Client: Which surface does this minibinder cover on its target, an ArsR family DNA-binding transcriptional regulator from Nonomuraea?

The target sequence is: MRVLPHPATEDIQLTEVLRALSDPVRLAIVHKLAEQAEMTCSAAGWDLGVHKSTVSHHYRTLREAGVILSKQDGRKIYLSLRWDDLETRFPGVLGSVLSAARASVPSVSAEAPDPRHHSHPTSRP

The 86-residue starting binder is: SEEAYREFIRLVSSPSDTPEAIRVRYRLIKTFFRKLRELGFSDEDGYAIIRALRERGAEEFLREAERRGLTDEQLRRIQLEAVRAA

In silico complex, binder last:
């Protein structure tokens, strides 16, 4: 198991965290991780309606900002929030962003993905 | 203990979206999923169980865990570990 490169906690910058969170897709990823704690890249990117290469860029942006930790274990990459590190640097910021997002944007359908269903992503725009 | 069991349910099912409530819930759920994986359950199993708790309450939480093959003793131990780690 290998941790992919990310900034040391003391090097995390608030402006980079805020920039990373200002994208709707990245905010959705962070929200999923807050609800499910740790997810594979494939699970976290499922049902976002974006191309696989775009999702990879979003994970890298979050990781390089210090928002997520990425662990590679064989073929799978596991994502989780660096919540305690962010709390050390900026108390209350991540929680406030997530709290505000839930209040202002209704969640997507509460339907849980069925692992055996072949749910199609939403059609192209 | 039964106190830890009730505390897990109360905190995870809480409708509160204050920053602290979200953080506490995250830490509990993080340990819950980790322990489920150690027992060989899928992420979909964990998601269904937690969603049942948050949307339908404690009785559906227990039923969904049983439906997924989690024994009462496994569930109780996981809840205890999650509360202790939070």
């Amino acid at each position: 198991m290998r941790v992919l490169p990310h900034p040391a906690t003391e090097d995390i910058q608030l402006t980079e965290v805020l920039r990373a969170l200002s994208d709707p897709v990245r905010l959705a990823i962070v929200h999923k991780l807050a609800e499910q704690a740790e997810m594979t890249c494939s699970a976290a990117g499922w049902d976002l309606g974006v191309h696989k290469s775009t999702v990879s860029h979003h994970y890298r942006t979050l990781r390089e900002a210090g928002v997520i930790l990425s662990k590679q274990d064989g073929r799978k990459i596991y994502l989780s929030l660096r919540w305690d590190d962010l709390e050390t640097r900026f108390p209350g910021v991540l929680g406030s962003v997530l709290s505000a997002a839930r209040a202002s944007v209704p969640s997507v359908s509460a339907e849980a993905p069925d692992p055996r269903h072949h749910s199609h992503p939403t059609s192209r725009p | 203990s039964e106190e830890a069991y009730r505390e897990f349910i109360r905190l995870v099912s809480s409708p509160s979206d204050t920053p602290e409530a979200i953080r506490v819930r995250y830490r509990l759920i993080k340990t819950f999923f980790r322990k489920l994986r150690e027992l060989g359950f899928s992420d979909e199993d964990g998601y269904a169980i937690i969603r049942a708790l948050r949307e339908r309450g404690a009785e559906e939480f227990l039923r969904e865990a049983e439906r997924r093959g989690l024994t009462d003793e496994q569930l109780r131990r996981i809840q205890l570990e999650a509360v202790r780690a939070a």

Consultant: It covers a mostly helical surface, including target residues A34 to E38, a nonpolar patch around W83 and L98, and the acidic D84 and E87. All structures and mutation effects here are inferred from computer predictions, not measured.

Client: Binder D43, in helix 3, only grazes target E38 and T40. How does D43→E change binding?

Consultant: It boosts predicted binding, and this mutant becomes the current lead. E43 also brushes target M39 and Y78. Its extra reach may help, though such faint contacts explain little.

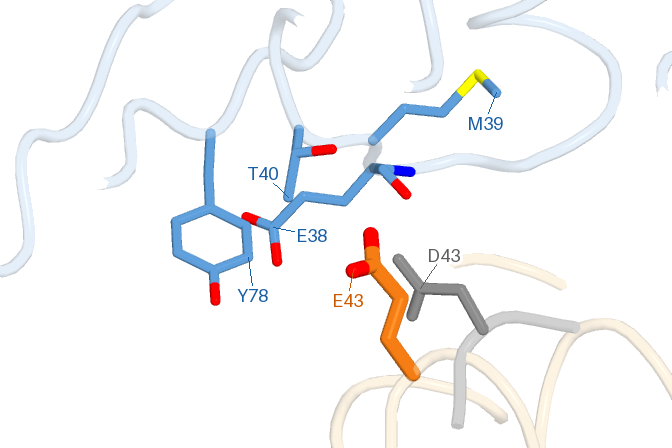
D43→E, with the old side chain gray, the new one orange, and target E38, M39, T40 and Y78 blue. Throughout, dashed lines are the polar contacts of just the one model drawn; the text counts only contacts that most of the models share.

Client: Binder Y47, in helix 3, rests against target Q36 and hydrogen-bonds to the E38 backbone. Is Y47→S worth pursuing?

Consultant: Not for binding, which is predicted to stay similar, so Y47 stays. Serine hardly reaches Q36, and binder R23 loses its salt bridge to target D84. The ring appears dispensable.

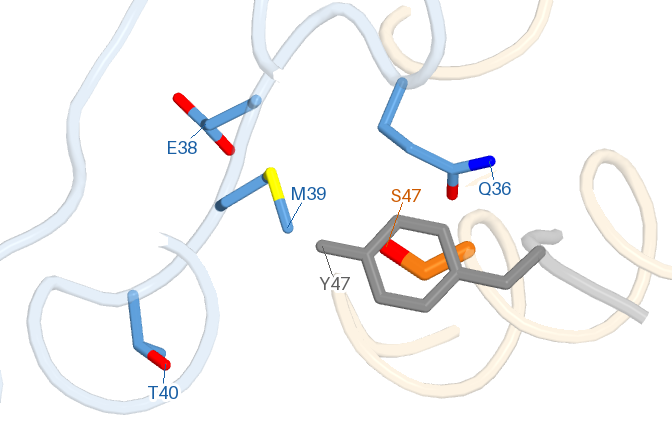
Y47→S beside target Q36, E38, M39 and T40.

Client: Binder Y26, in helix 2, contacts target A34, A37, L81 and W83 and hydrogen-bonds to the L81 backbone. Does Y26→M make a better or worse binder?

Consultant: A far worse one, by prediction. No reliable bound arrangement emerges, so there are no new contacts to interpret. This version of the binder may depend on tyrosine to settle in place.

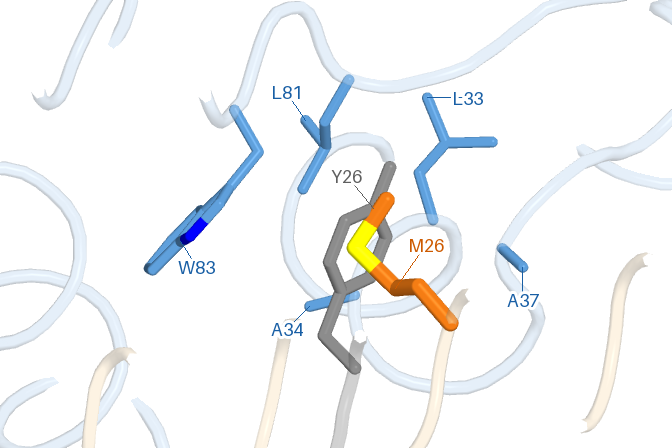
Y26→M with target A34, A37, L81 and W83.

Client: Binder F33, in helix 2, lies against target Q36 and A37. Is binding worse or better with F33→K?

Consultant: Better in the model, and K33 joins E43 in the current lead. Lysine hydrogen-bonds to the Q36 side chain and the backbones of target Q36 and E38, while binder Y26, I29 and K30 gain contacts with A37. Its amine probably satisfies oxygens that a phenyl ring cannot.

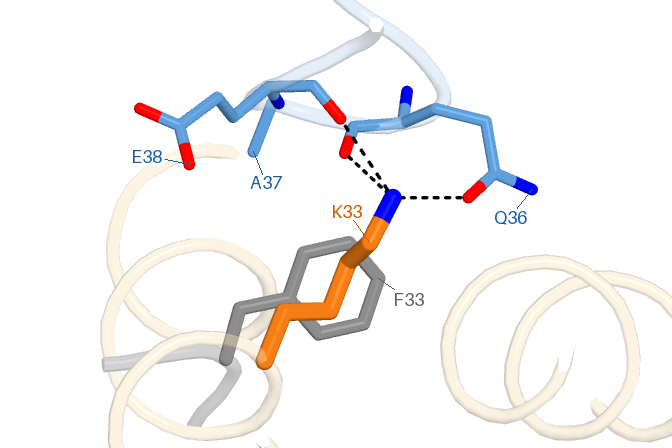
F33→K beside target Q36, A37 and E38.

Client: Binder I22, in helix 2, nestles against target W83, L98 and S99. What does I22→V do to the interaction?

Consultant: It loosens the predicted interaction. Valine keeps W83 and L98 but loses S99, probably because it is one carbon smaller.

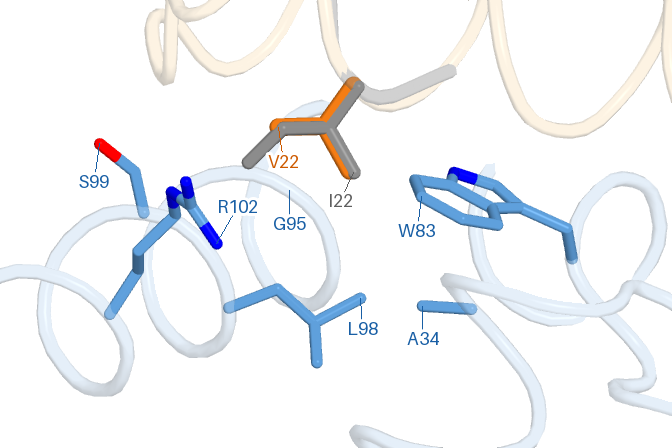
I22→V among target W83, L98 and S99.

Client: Binder Y47 now leans on target Q36 and M39. How does Y47→L change binding?

Consultant: It leaves computed binding about as is, and the current lead stands. Leucine retains only Q36, suggesting that the M39 contact adds little.

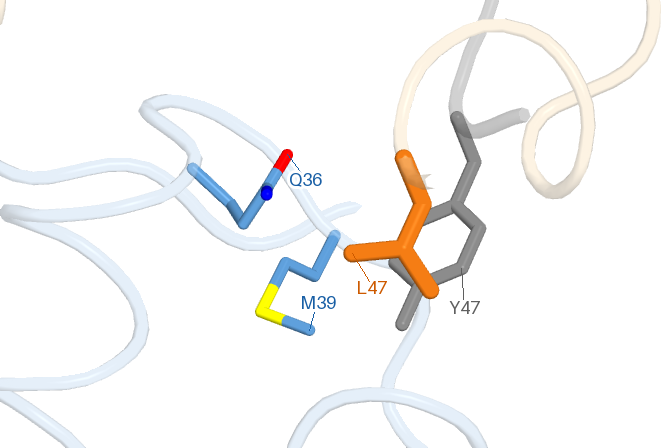
Y47→L with target Q36 and M39.

Client: Binder I29, in helix 2, touches target Q36 and A37. Is I29→A worth pursuing?

Consultant: Yes, it is predicted to bind better, and A29 enters the current lead. Alanine only skims target E35, Q36 and A37, and binder Y26 loses a hydrogen bond to the A37 backbone. Relief of crowding is possible, but the contacts don't explain the gain.

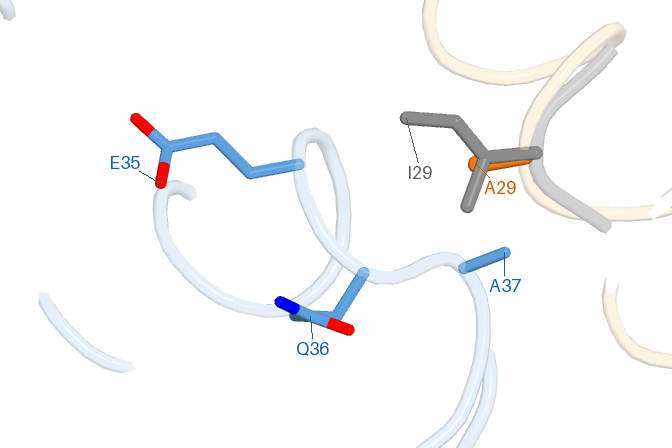
I29→A near target E35, Q36 and A37.

Client: Does I22→M, at the binder position touching target W83, L98 and S99, make a better or worse binder?

Consultant: A much worse one in the prediction. Methionine loses W83, and binder Y47 and I50 each lose a contact with target Q36. An unbranched chain may fit this patch poorly despite being nonpolar.

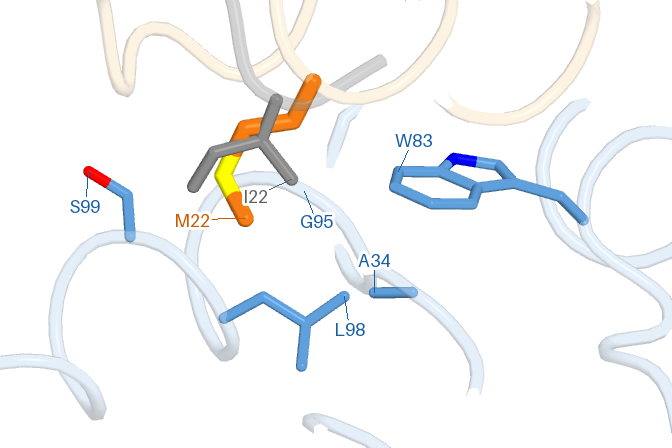
I22→M among target W83, L98 and S99.

Client: Binder R27, in helix 2, forms a salt bridge with target D84. Is binding worse or better with R27→K?

Consultant: Worse, as modelled. Lysine keeps the charge but finds no lasting target contact. Arginine's longer reach and broader charged tip probably sustain the bridge.

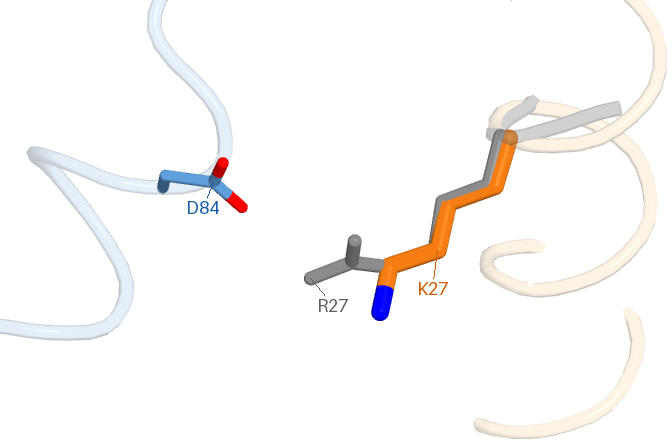
R27→K with target D84.

Client: What does I22→N do to the interaction, given isoleucine's contacts with target W83, L98 and S99?

Consultant: It is expected to loosen it greatly. Asparagine touches W83 and hydrogen-bonds to S99, but loses L98, and the binder shifts. A polar bond apparently cannot replace the nonpolar fit.

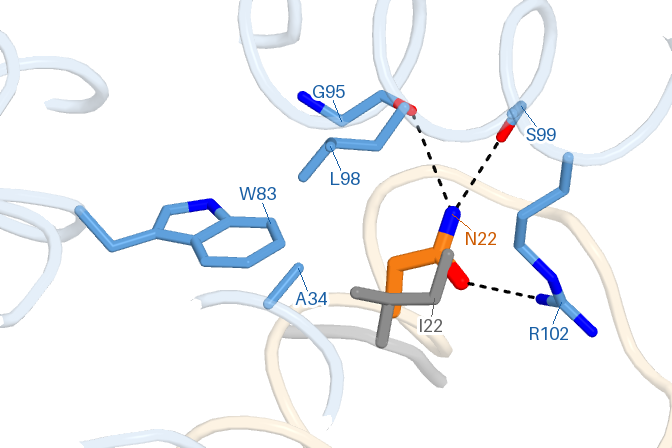
I22→N among target W83, L98 and S99.

Client: Binder K33 donates hydrogen bonds to target Q36 and E38. How does K33→D change binding?

Consultant: It sharply erodes predicted binding. Those bonds vanish, and binder I50 loses contact with Q36. Aspartate's side chain cannot donate hydrogen bonds and probably repels the nearby E38.

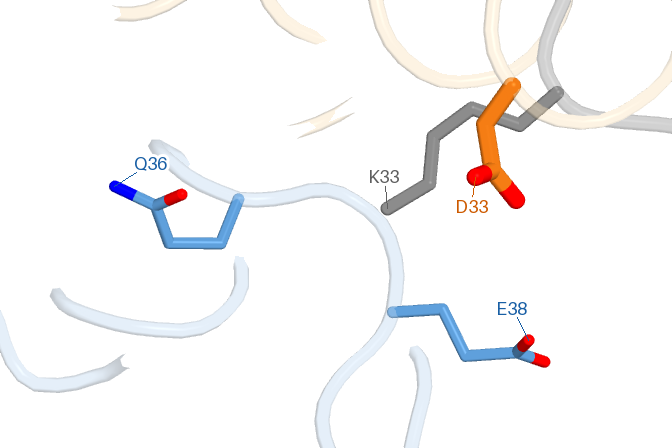
K33→D beside target Q36 and E38.

Client: Is K33→W, replacing that same partner of target Q36 and E38, worth pursuing?

Consultant: No, it is predicted to bind far worse. Of lysine's bonds, tryptophan keeps only the one to the Q36 backbone. Its rigid ring likely cannot reproduce the network, and a new salt bridge from binder E43 to target K76 does not compensate.

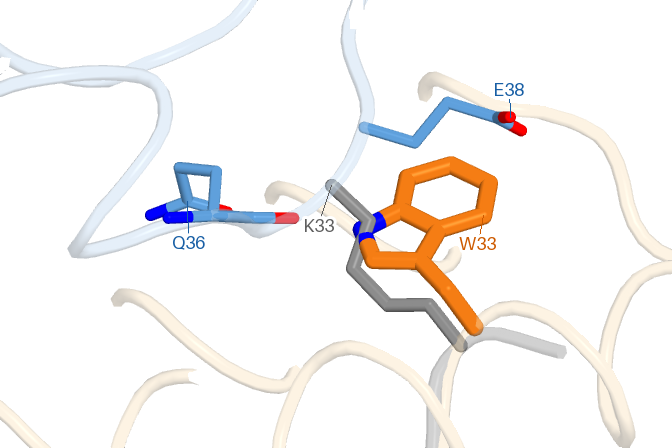
K33→W beside target Q36 and E38.

Client: In the current lead, binder Y47 meets target Q36 through packing and a backbone hydrogen bond. Does Y47→W make a better or worse binder?

Consultant: A worse one, by prediction. Tryptophan still touches Q36, but the binder moves, I50 loses that contact, and K33 loses its bond to the Q36 side chain. The larger ring may displace these neighbours.

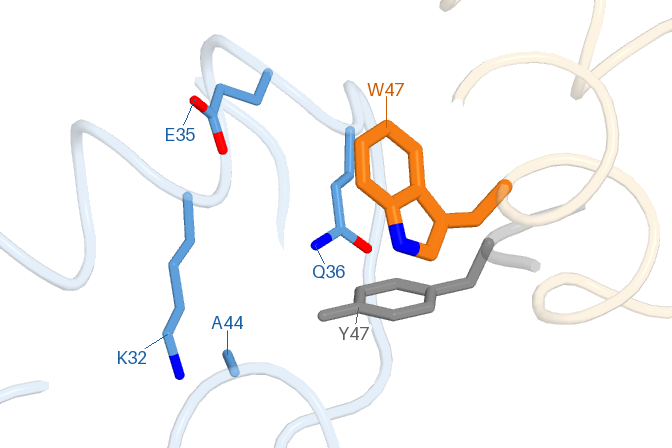
Y47→W with target K32, E35, Q36 and A44.

Client: Binder Y26 still contacts target A34, A37, L81 and W83. With K33 and A29 present, is binding worse or better with Y26→M?

Consultant: Neither; predicted binding is comparable, and Y26 stays. Methionine keeps A34, A37 and W83 but loses L81, and the binder shifts, rearranging its D17 and P19 contacts. The intervening mutations may cushion the loss, though neither can be credited alone.

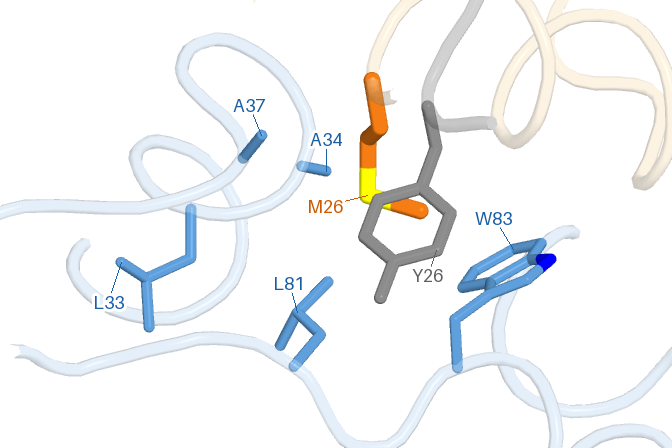
Y26→M with target A34, A37, L81 and W83.

Client: What does Y26→G do to the interaction at that same patch?

Consultant: It greatly loosens the modelled interaction. Glycine merely skims target A34 to A37, and the binder slides, with P19 and I22 losing target S99. This position seems to need a substantial side chain to reach W83.

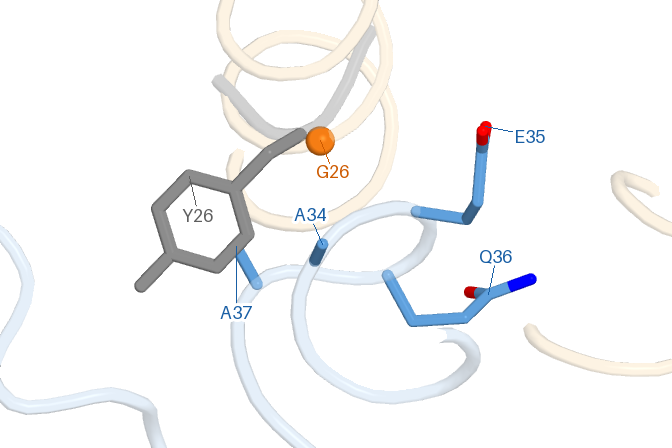
Y26→G near target A34, E35, Q36 and A37, with the old binder overlaid on the new pose.

Client: Binder I50, in helix 3, sits against target Q36. How does I50→N change binding?

Consultant: It erodes predicted binding severely. Asparagine still touches Q36, so the contacts don't explain the drop. Losing a nonpolar side chain might disturb the binder's own packing.

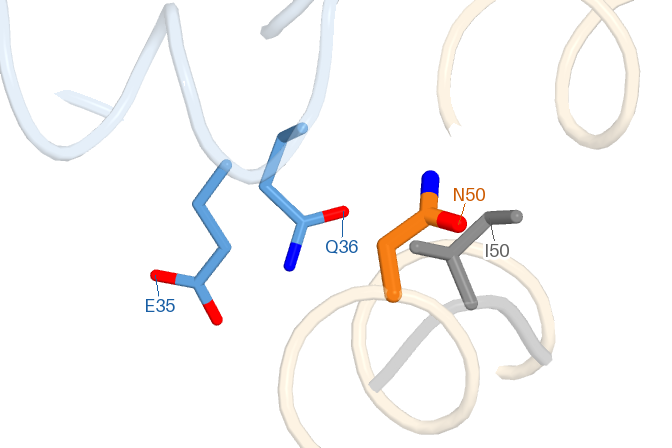
I50→N beside target E35 and Q36.

Client: Which design comes out best overall?

Consultant: D43→E + F33→K + I29→A, which has a confidently modelled interface and is predicted to bind far better than the start.

Its sequence is: SEEAYREFIRLVSSPSDTPEAIRVRYRLAKTFKRKLRELGFSEEDGYAIIRALRERGAEEFLREAERRGLTDEQLRRIQLEAVRAA

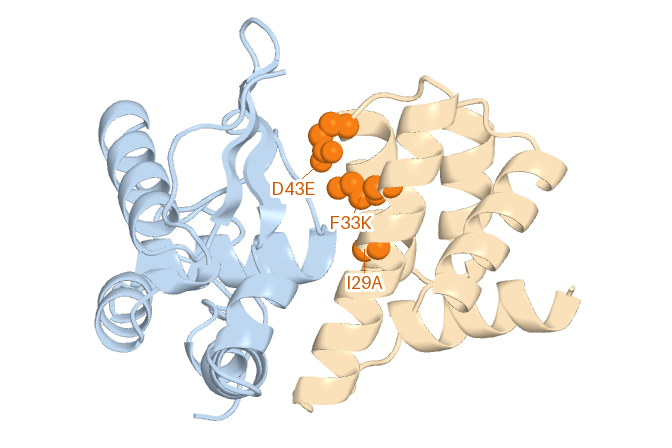
The final complex, with the target pale blue, the binder pale orange, and the side chains from D43→E + F33→K + I29→A as orange spheres.

Client: What does this target want from a binder?

Consultant: The predictions favor nonpolar packing around target W83, with polar contacts alongside. On binder helix 2, that means isoleucine at 22, tyrosine at 26, arginine at 27 for target D84, and lysine at 33 to donate hydrogen bonds to target Q36 and E38. Alanine is preferred to isoleucine at 29. On helix 3, they favor glutamate at 43 and isoleucine at 50, while 47 tolerates serine or leucine in the backgrounds tried.

They disfavor shrinking, unbranching or adding polarity at 22, glycine at 26, lysine at 27, aspartate or aromatic rings at 33, tryptophan at 47 and asparagine at 50. Methionine at 26 is a risk, since its predicted cost depends on the rest of the binder.